# Mutating a nanobody against a Chloroflexota helix-turn-helix transcriptional regulator

The target is a helix-turn-helix transcriptional regulator from a Chloroflexota bacterium: MPFPHNLRRQRLAHFLSQAELARQSGLHALTISRLESGRVKPSTRTVRALAQALGTKPGELATPEEVAEADKGSIHY

The starting nanobody, numbered sequentially along its chain, is: EVQLVESGGGLVRAGGSLRLSCAASLRTSSLEILDMGWFRQDPGKEREFVAAIGWDDGYTSYPDSVKGRFTISKDNARNAVYLQMNNLKPEDTAVYYCAVLVLDRSTGPELKYWGQGTQVTVSS

The two are predicted to dock like this:
């Protein structure tokens, strides 16, 4: 299941709004919205924060291919 | 600012079916439904997630315990959500609660509302 879809499913399974999940994960609500729409890829740090808030493992939330590369001055798609 | 009216509970024999309904009444036009769902609770236990539906995109979620037997659906025009429960088992016996998550666009707070619950009893 693609990460944007999987994130929304797991958030709904806890009956959390995007803003509530953002607060629990230390992220901004707009970040959750962009992640769930597929407009941005999550960083490794973001995936870990979301997984902790949702009570799941990072690998169960996103594949390595779905994670943005470390900031190297370029972005691979 | 939100009232939830649940109906459709009752007594049914194992293997039977019930359909729960829940209608949300929003008191102001600044409220927007984000998600609706169903939870259930046995006496002395924590509430258990049963089903949820995203209000705009219709995305549904179920735990494995009810997947394939329960179906959530919605009617946006009536601000209503439904739970079709098929092949009911005695372990499905519980009080079923409707829940709604709303956003108040004028103030910005997210609000959760719960119904008073409807009893579902499945006899063997």
């Amino acid at each position: 299941m693609p990460f944007p879809h999987n994130l929304r499913r797991q958030r709904l399974a806890h009956f959390l709004s995007q803003a509530e999940l953002a607060r629990q994960s230390g992220l901004h609500a707009l970040t959750i919205s962009r992640l769930e729409s597929g407009r941005v890829k999550p960083s490794t740090r973001t995936v870990r924060a979301l997984a902790q808030a949702l009570g799941t493992k990072p690998g169960e939330l996103a594949t390595p291919e779905e994670v943005a590369e470390a900031d190297k001055g370029s972005i691979h798609y | 600012e939100v009232q939830l009216v649940e109906s459709g509970g009752g007594l049914v024999r194992a293997g039977g079916s019930l359909r729960l309904s829940c209608a949300a009444s929003l008191r102001t036009s600044s409220l927007e439904i984000l998600d609706m769902g169903w939870f259930r609770q046995d006496p002395g236990k924590e509430r258990e997630f049963v089903a949820a539906i995203g209000w705009d995109d219709g995305y549904t979620s179920y735990p494995d315990s009810v997947k394939g037997r329960f179906t959530i659906s919605k009617d946006n025009a009536r601000n209503a959500v439904y739970l079709q429960m098929n092949n009911l088992k005695p372990e499905d016996t519980a009080v079923y609660y409707c829940a709604v998550l709303v956003l108040d666009r004028s103030t910005g707070p997210e609000l959760k509302y719960w119904g008073q619950g409807t009893q579902v009893t499945v006899s063997s």

All structures, and all verdicts on whether a mutation strengthens, weakens or preserves binding, are computed rather than measured.

## A52->D

The binder's A52, in CDR2, rests against target L12. With aspartate here, predicted affinity is about the same, and the parent stays. D52 pairs with target R9 and touches F15, but binder D35 loses its salt bridge to target R8, so gain and loss may cancel.

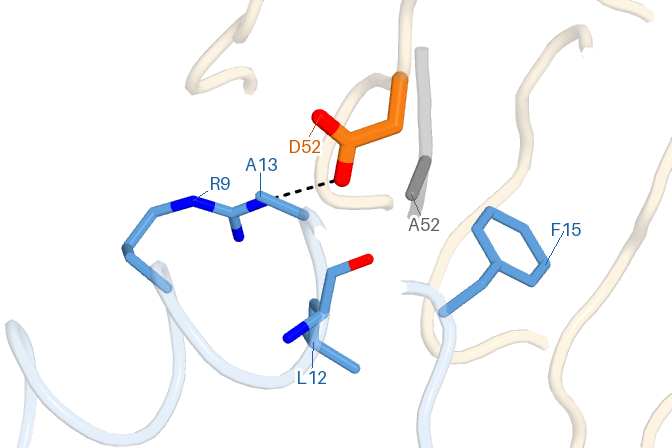
A52->D, with the old side chain gray, the new one orange, and target R9, L12, A13 and F15 blue. The close-ups each come from a single predicted structure, whose polar contacts are dashed; the description keeps to bonds found in a majority of the models.

## L101->E

In CDR3, L101 lies against target F15 and S17. The glutamate mutant ranks lower and is dropped. It has no reliable modelled pose, though a charge plausibly suits the aromatic ring of F15 less well than a hydrocarbon does.

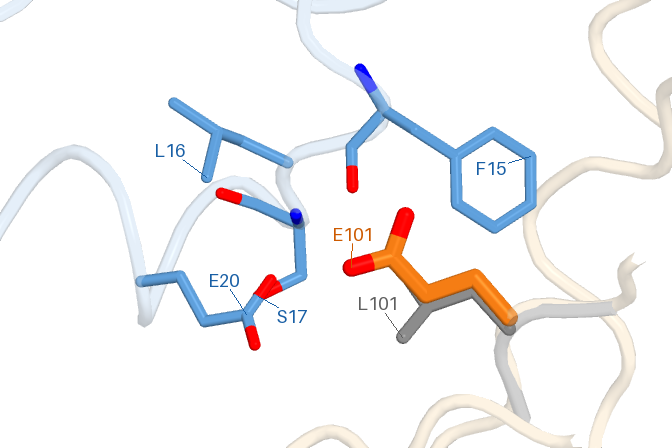
L101->E laid onto the parent's pose, near target F15, L16, S17 and E20.

## G54->V

G54 in CDR2 only grazes target R8. Predicted affinity rises sharply with valine, and this mutant becomes the parent. V54 settles against target L12 and A13, probably covering nonpolar surface that glycine cannot.

The pose also shifts. Binder D57 gains a salt bridge to target R9, while binder D35 and Y59 reach target F15 and A13, respectively. D35 gives up its bridge to target R8, and binder F49 and A52 lose their packing. The benefit may owe something to this whole rearrangement.

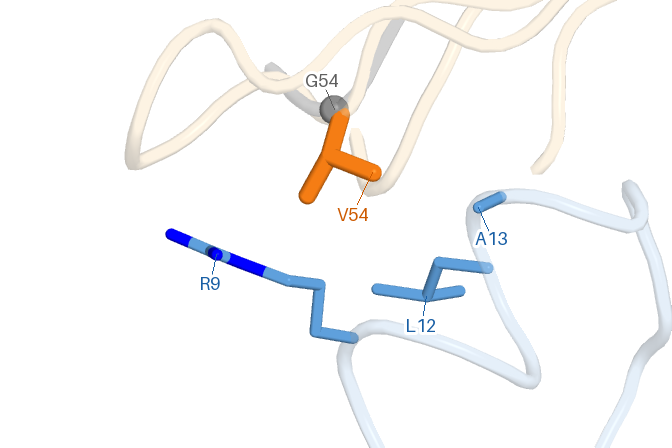
G54->V, with the old binder laid onto the new pose, near target R9, L12 and A13.

## Y59->F

Y59 in CDR2 leans on target R9 and A13. Removing its hydroxyl is predicted to be harmless but no real help, so the parent keeps tyrosine. Phenylalanine makes the same contacts, suggesting that the ring does the work.

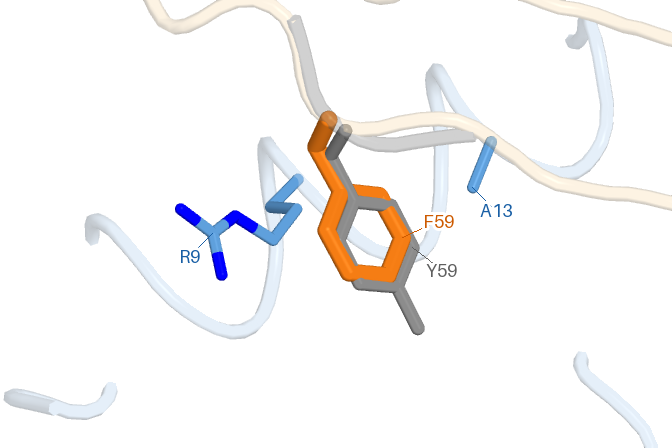
Y59->F beside target R9 and A13.

## V54->Y

The parent's V54 covers target L12 and A13. Predicted binding is much weaker with tyrosine. Y54 still meets L12 and hydrogen-bonds to target R8, but neither it nor binder Y59 now packs against A13. The ring may be too bulky for the close fit that valine allows.

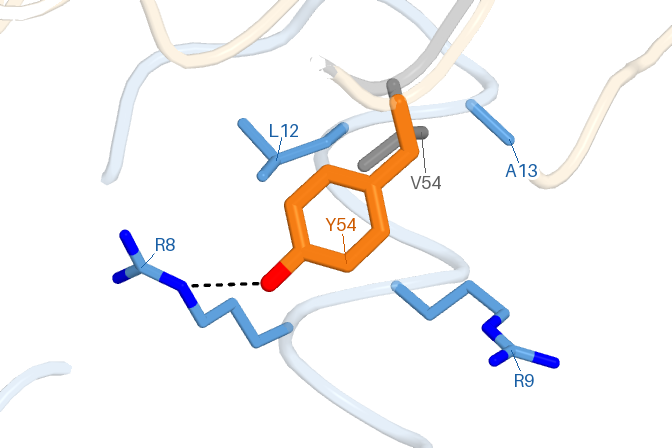
V54->Y beside target R8, R9, L12 and A13.

## D57->N

D57 in CDR2 forms a salt bridge with target R9. Its neutral counterpart, asparagine, ranks far lower. N57 hardly contacts the arginine despite its similar shape, which points to the negative charge as important.

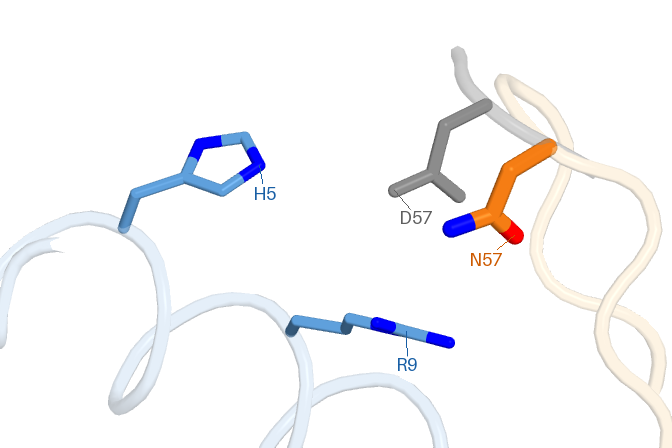
D57->N with target H5 and R9.

## Y59->R

Arginine replaces the binder's Y59 ring, which lies on target R9 and A13. The mutation is expected to reduce affinity. R59 brings its positive charge close to R9, likely exchanging favorable packing for repulsion.

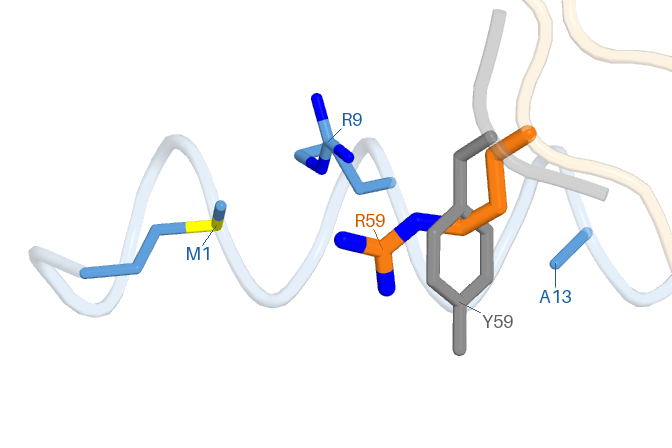
Y59->R near target M1, R9 and A13.

## L34->D

L34 in CDR1 touches target L12. With aspartate, predicted affinity falls. D34 retains that contact and bridges to target R8; elsewhere, binder L101 gains target L16 and binder E110 loses its packing against target Q18. The new bridge may not repay the cost of putting a charge beside a leucine.

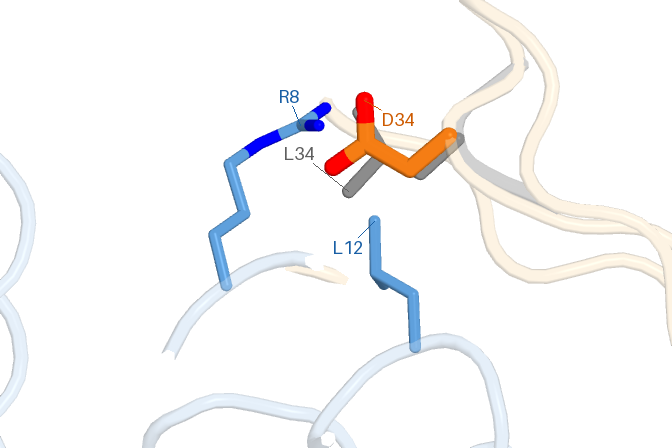
L34->D with target R8 and L12.

## E110->P

E110 in CDR3 forms a salt bridge with target R11, rests against Q18 and hydrogen-bonds to the Q18 backbone. Proline is predicted to be very harmful. P110 merely lies against target S17. Binder A52 and V54 gain contacts while S61 and L101 lose some, but the likeliest cause is the loss of glutamate's polar interactions.

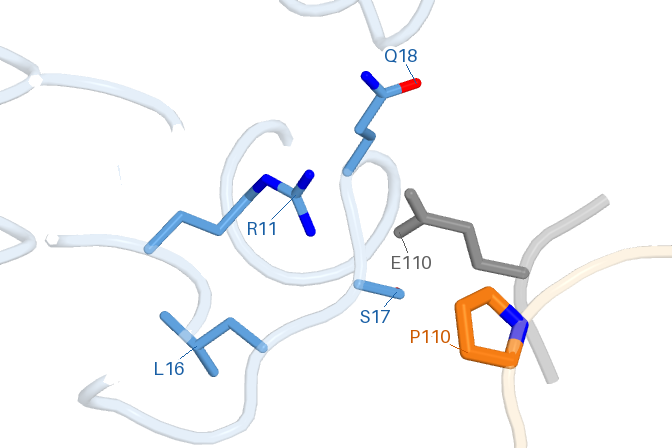
E110->P near target R11, L16, S17 and Q18.

## E110->Y

The same binder glutamate, partner to target R11 and Q18, now becomes tyrosine. This mutant ranks far below the parent. Its pose is too uncertain to interpret, but tyrosine, like proline, has no charge to offer R11.

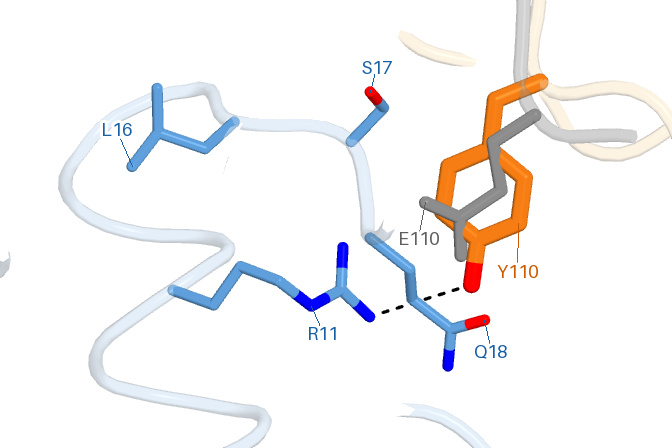
E110->Y near target R11, L16, S17 and Q18.

## A52->K

In the current parent, A52 only brushes target L12, A13 and F15. Lysine makes predicted binding much weaker. K52 lies along target A13, H14 and F15 and hydrogen-bonds to the A13 backbone, while binder S61 loses its hold on A13. Displacing S61 and partly burying a positive charge may outweigh the added contacts.

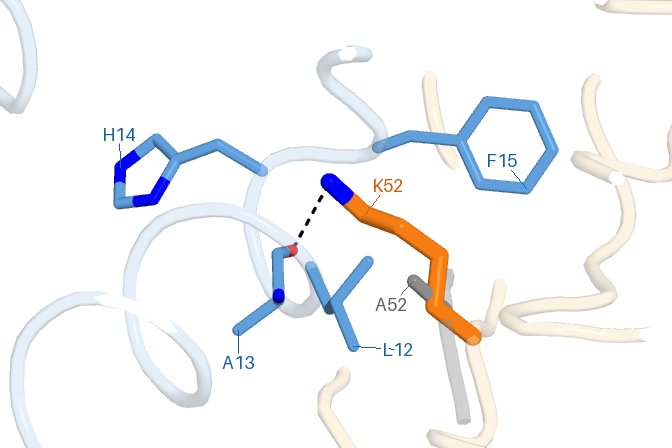
A52->K beside target L12, A13, H14 and F15.

## D57->S

Serine takes the place of binder D57, the partner of target R9. Predicted affinity falls steeply. S57 makes no lasting contact with the target, as might be expected of a short, uncharged side chain.

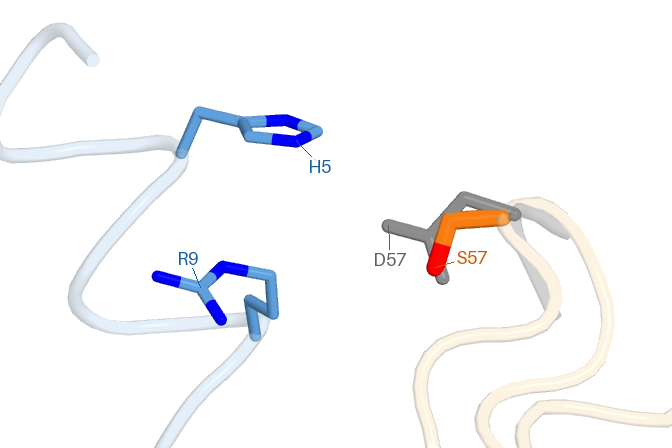
D57->S with target H5 and R9.

## D57->E

Glutamate keeps the charge with which binder D57 engages target R9 and adds a methylene group. The mutant ranks far lower. E57 finds no stable partner on the target, so charge alone seems insufficient: the bridge probably needs aspartate's length too.

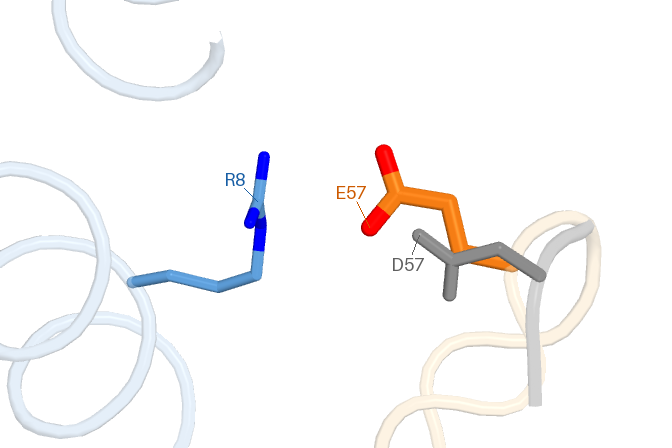
D57->E, with the old binder laid onto the new pose, near target R8.

## S61->R

S61 in CDR2 touches target A13 and hydrogen-bonds to its backbone. Arginine is expected to enhance affinity, and the mutant becomes the new parent. R61 preserves both interactions and also reaches target H14, so its length appears to extend the interface without disturbing it.

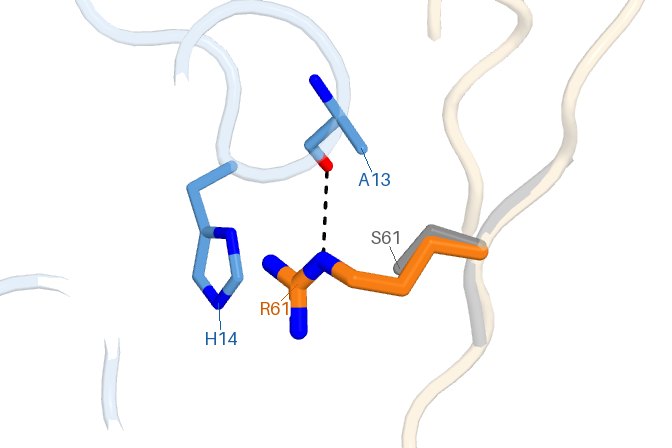
S61->R beside target A13 and H14.

## V54->G

This mutation returns binder V54, seated on target L12 and A13, to the original glycine. Predicted binding is far weaker. G54 has no persistent target contact and the pose changes, suggesting that valine helps position the binder even with R61 present.

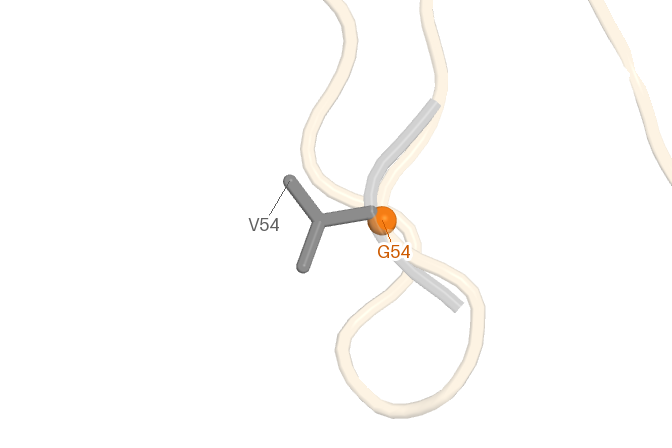
V54->G, with the old binder laid onto the new pose.

## G37->Y

G37 in CDR1 is in faint contact with target F15. Tyrosine here is expected to reduce affinity greatly. No dependable pose emerges; one possibility is that the large ring takes up room that F15 needs.

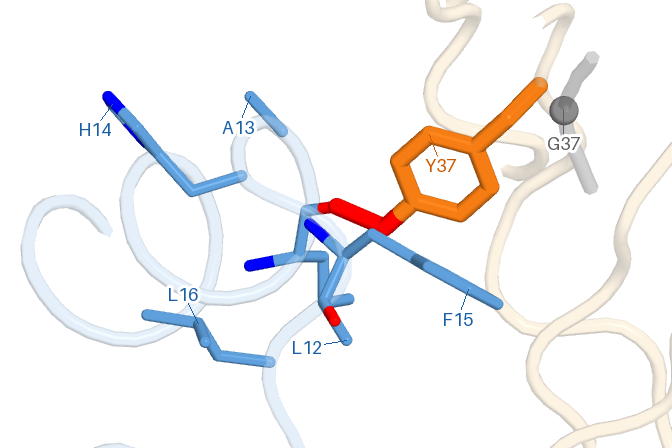
G37->Y near target L12, A13, H14, F15 and L16.

## V100->D

V100 in CDR3 just skims target F15. The aspartate mutant ranks much lower and cannot be placed on the target with confidence. So slight a contact does not explain the drop, though valine may support the shape of the loop.

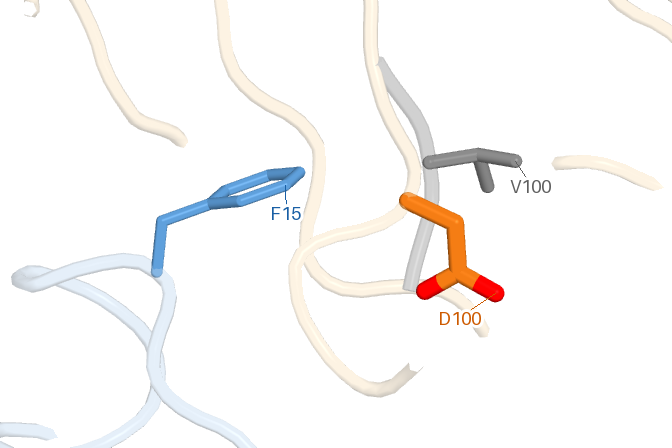
V100->D laid onto the parent's pose, near target F15.

## K112->W

K112 in CDR3 lies against target F15, hydrogen-bonds to its backbone and forms a salt bridge with target E20. With tryptophan, predicted affinity falls sharply. The resulting pose is uncertain, but an indole cannot pair with E20 as lysine does, and its bulk may not fit.

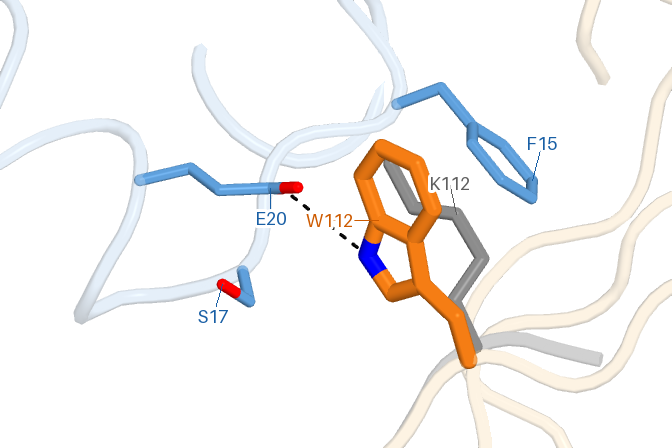
K112->W with target F15, S17 and E20.

## L101->I

The parent's L101 now rests on target S17. Its isomer isoleucine is predicted to be helpful and is carried forward. I101 contacts target F15 and L16; meanwhile, binder D56 gains a salt bridge to target R8 and binder E110 no longer packs against target S17. Branching nearer the backbone may fit this hydrophobic patch better.

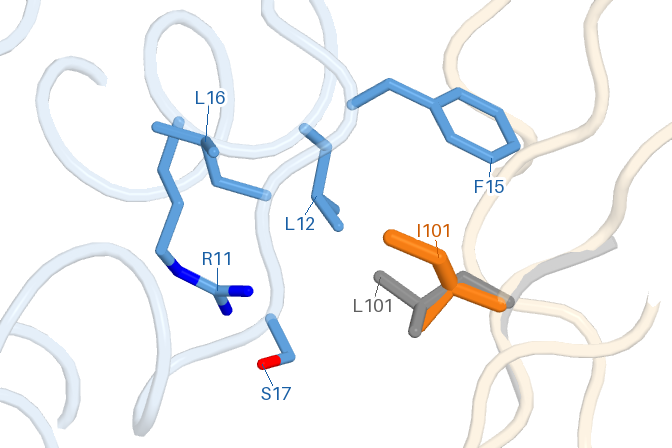
L101->I near target R11, L12, F15, L16 and S17.

## G54->V/S61->R/L101->I

The best design overall combines these three mutations and ranks far higher than the starting nanobody, with a confidently predicted interface.

Its sequence is: EVQLVESGGGLVRAGGSLRLSCAASLRTSSLEILDMGWFRQDPGKEREFVAAIVWDDGYTRYPDSVKGRFTISKDNARNAVYLQMNNLKPEDTAVYYCAVIVLDRSTGPELKYWGQGTQVTVSS

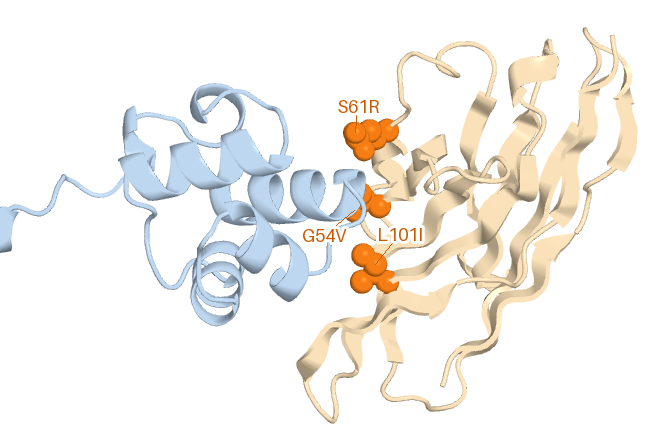
The whole complex, with the target pale blue, the binder pale orange and the G54->V/S61->R/L101->I side chains as orange spheres.

## What this target wants from a binder

The predictions favor close, largely nonpolar packing over target L12, A13, F15 and L16. On the binder, compact V54 covers L12 and A13 with help from L34 and A52, while I101 joins D35, F39 and A99 around target F15. Binder position 59 does well with an aromatic ring, either tyrosine or phenylalanine, and arginine at 61 holds the target's A13 backbone while reaching H14.

Around that patch, the models favor complementary charges: binder D56 with target R8, D57 with target R9, E110 with target R11, and K112 with target E20. Position 57 looks especially strict, since even asparagine and glutamate greatly weaken predicted binding.

The predictions argue against bulky rings at binder positions 37, 54 and 112, glycine at 54, acidic residues at 34, 100 and 101, positive charges at 52 and 59, and removing the carboxylate at 110. An added salt bridge or hydrogen bond is not enough by itself: each mutation that raises predicted affinity here also extends packing along the target's L12 to L16 stretch.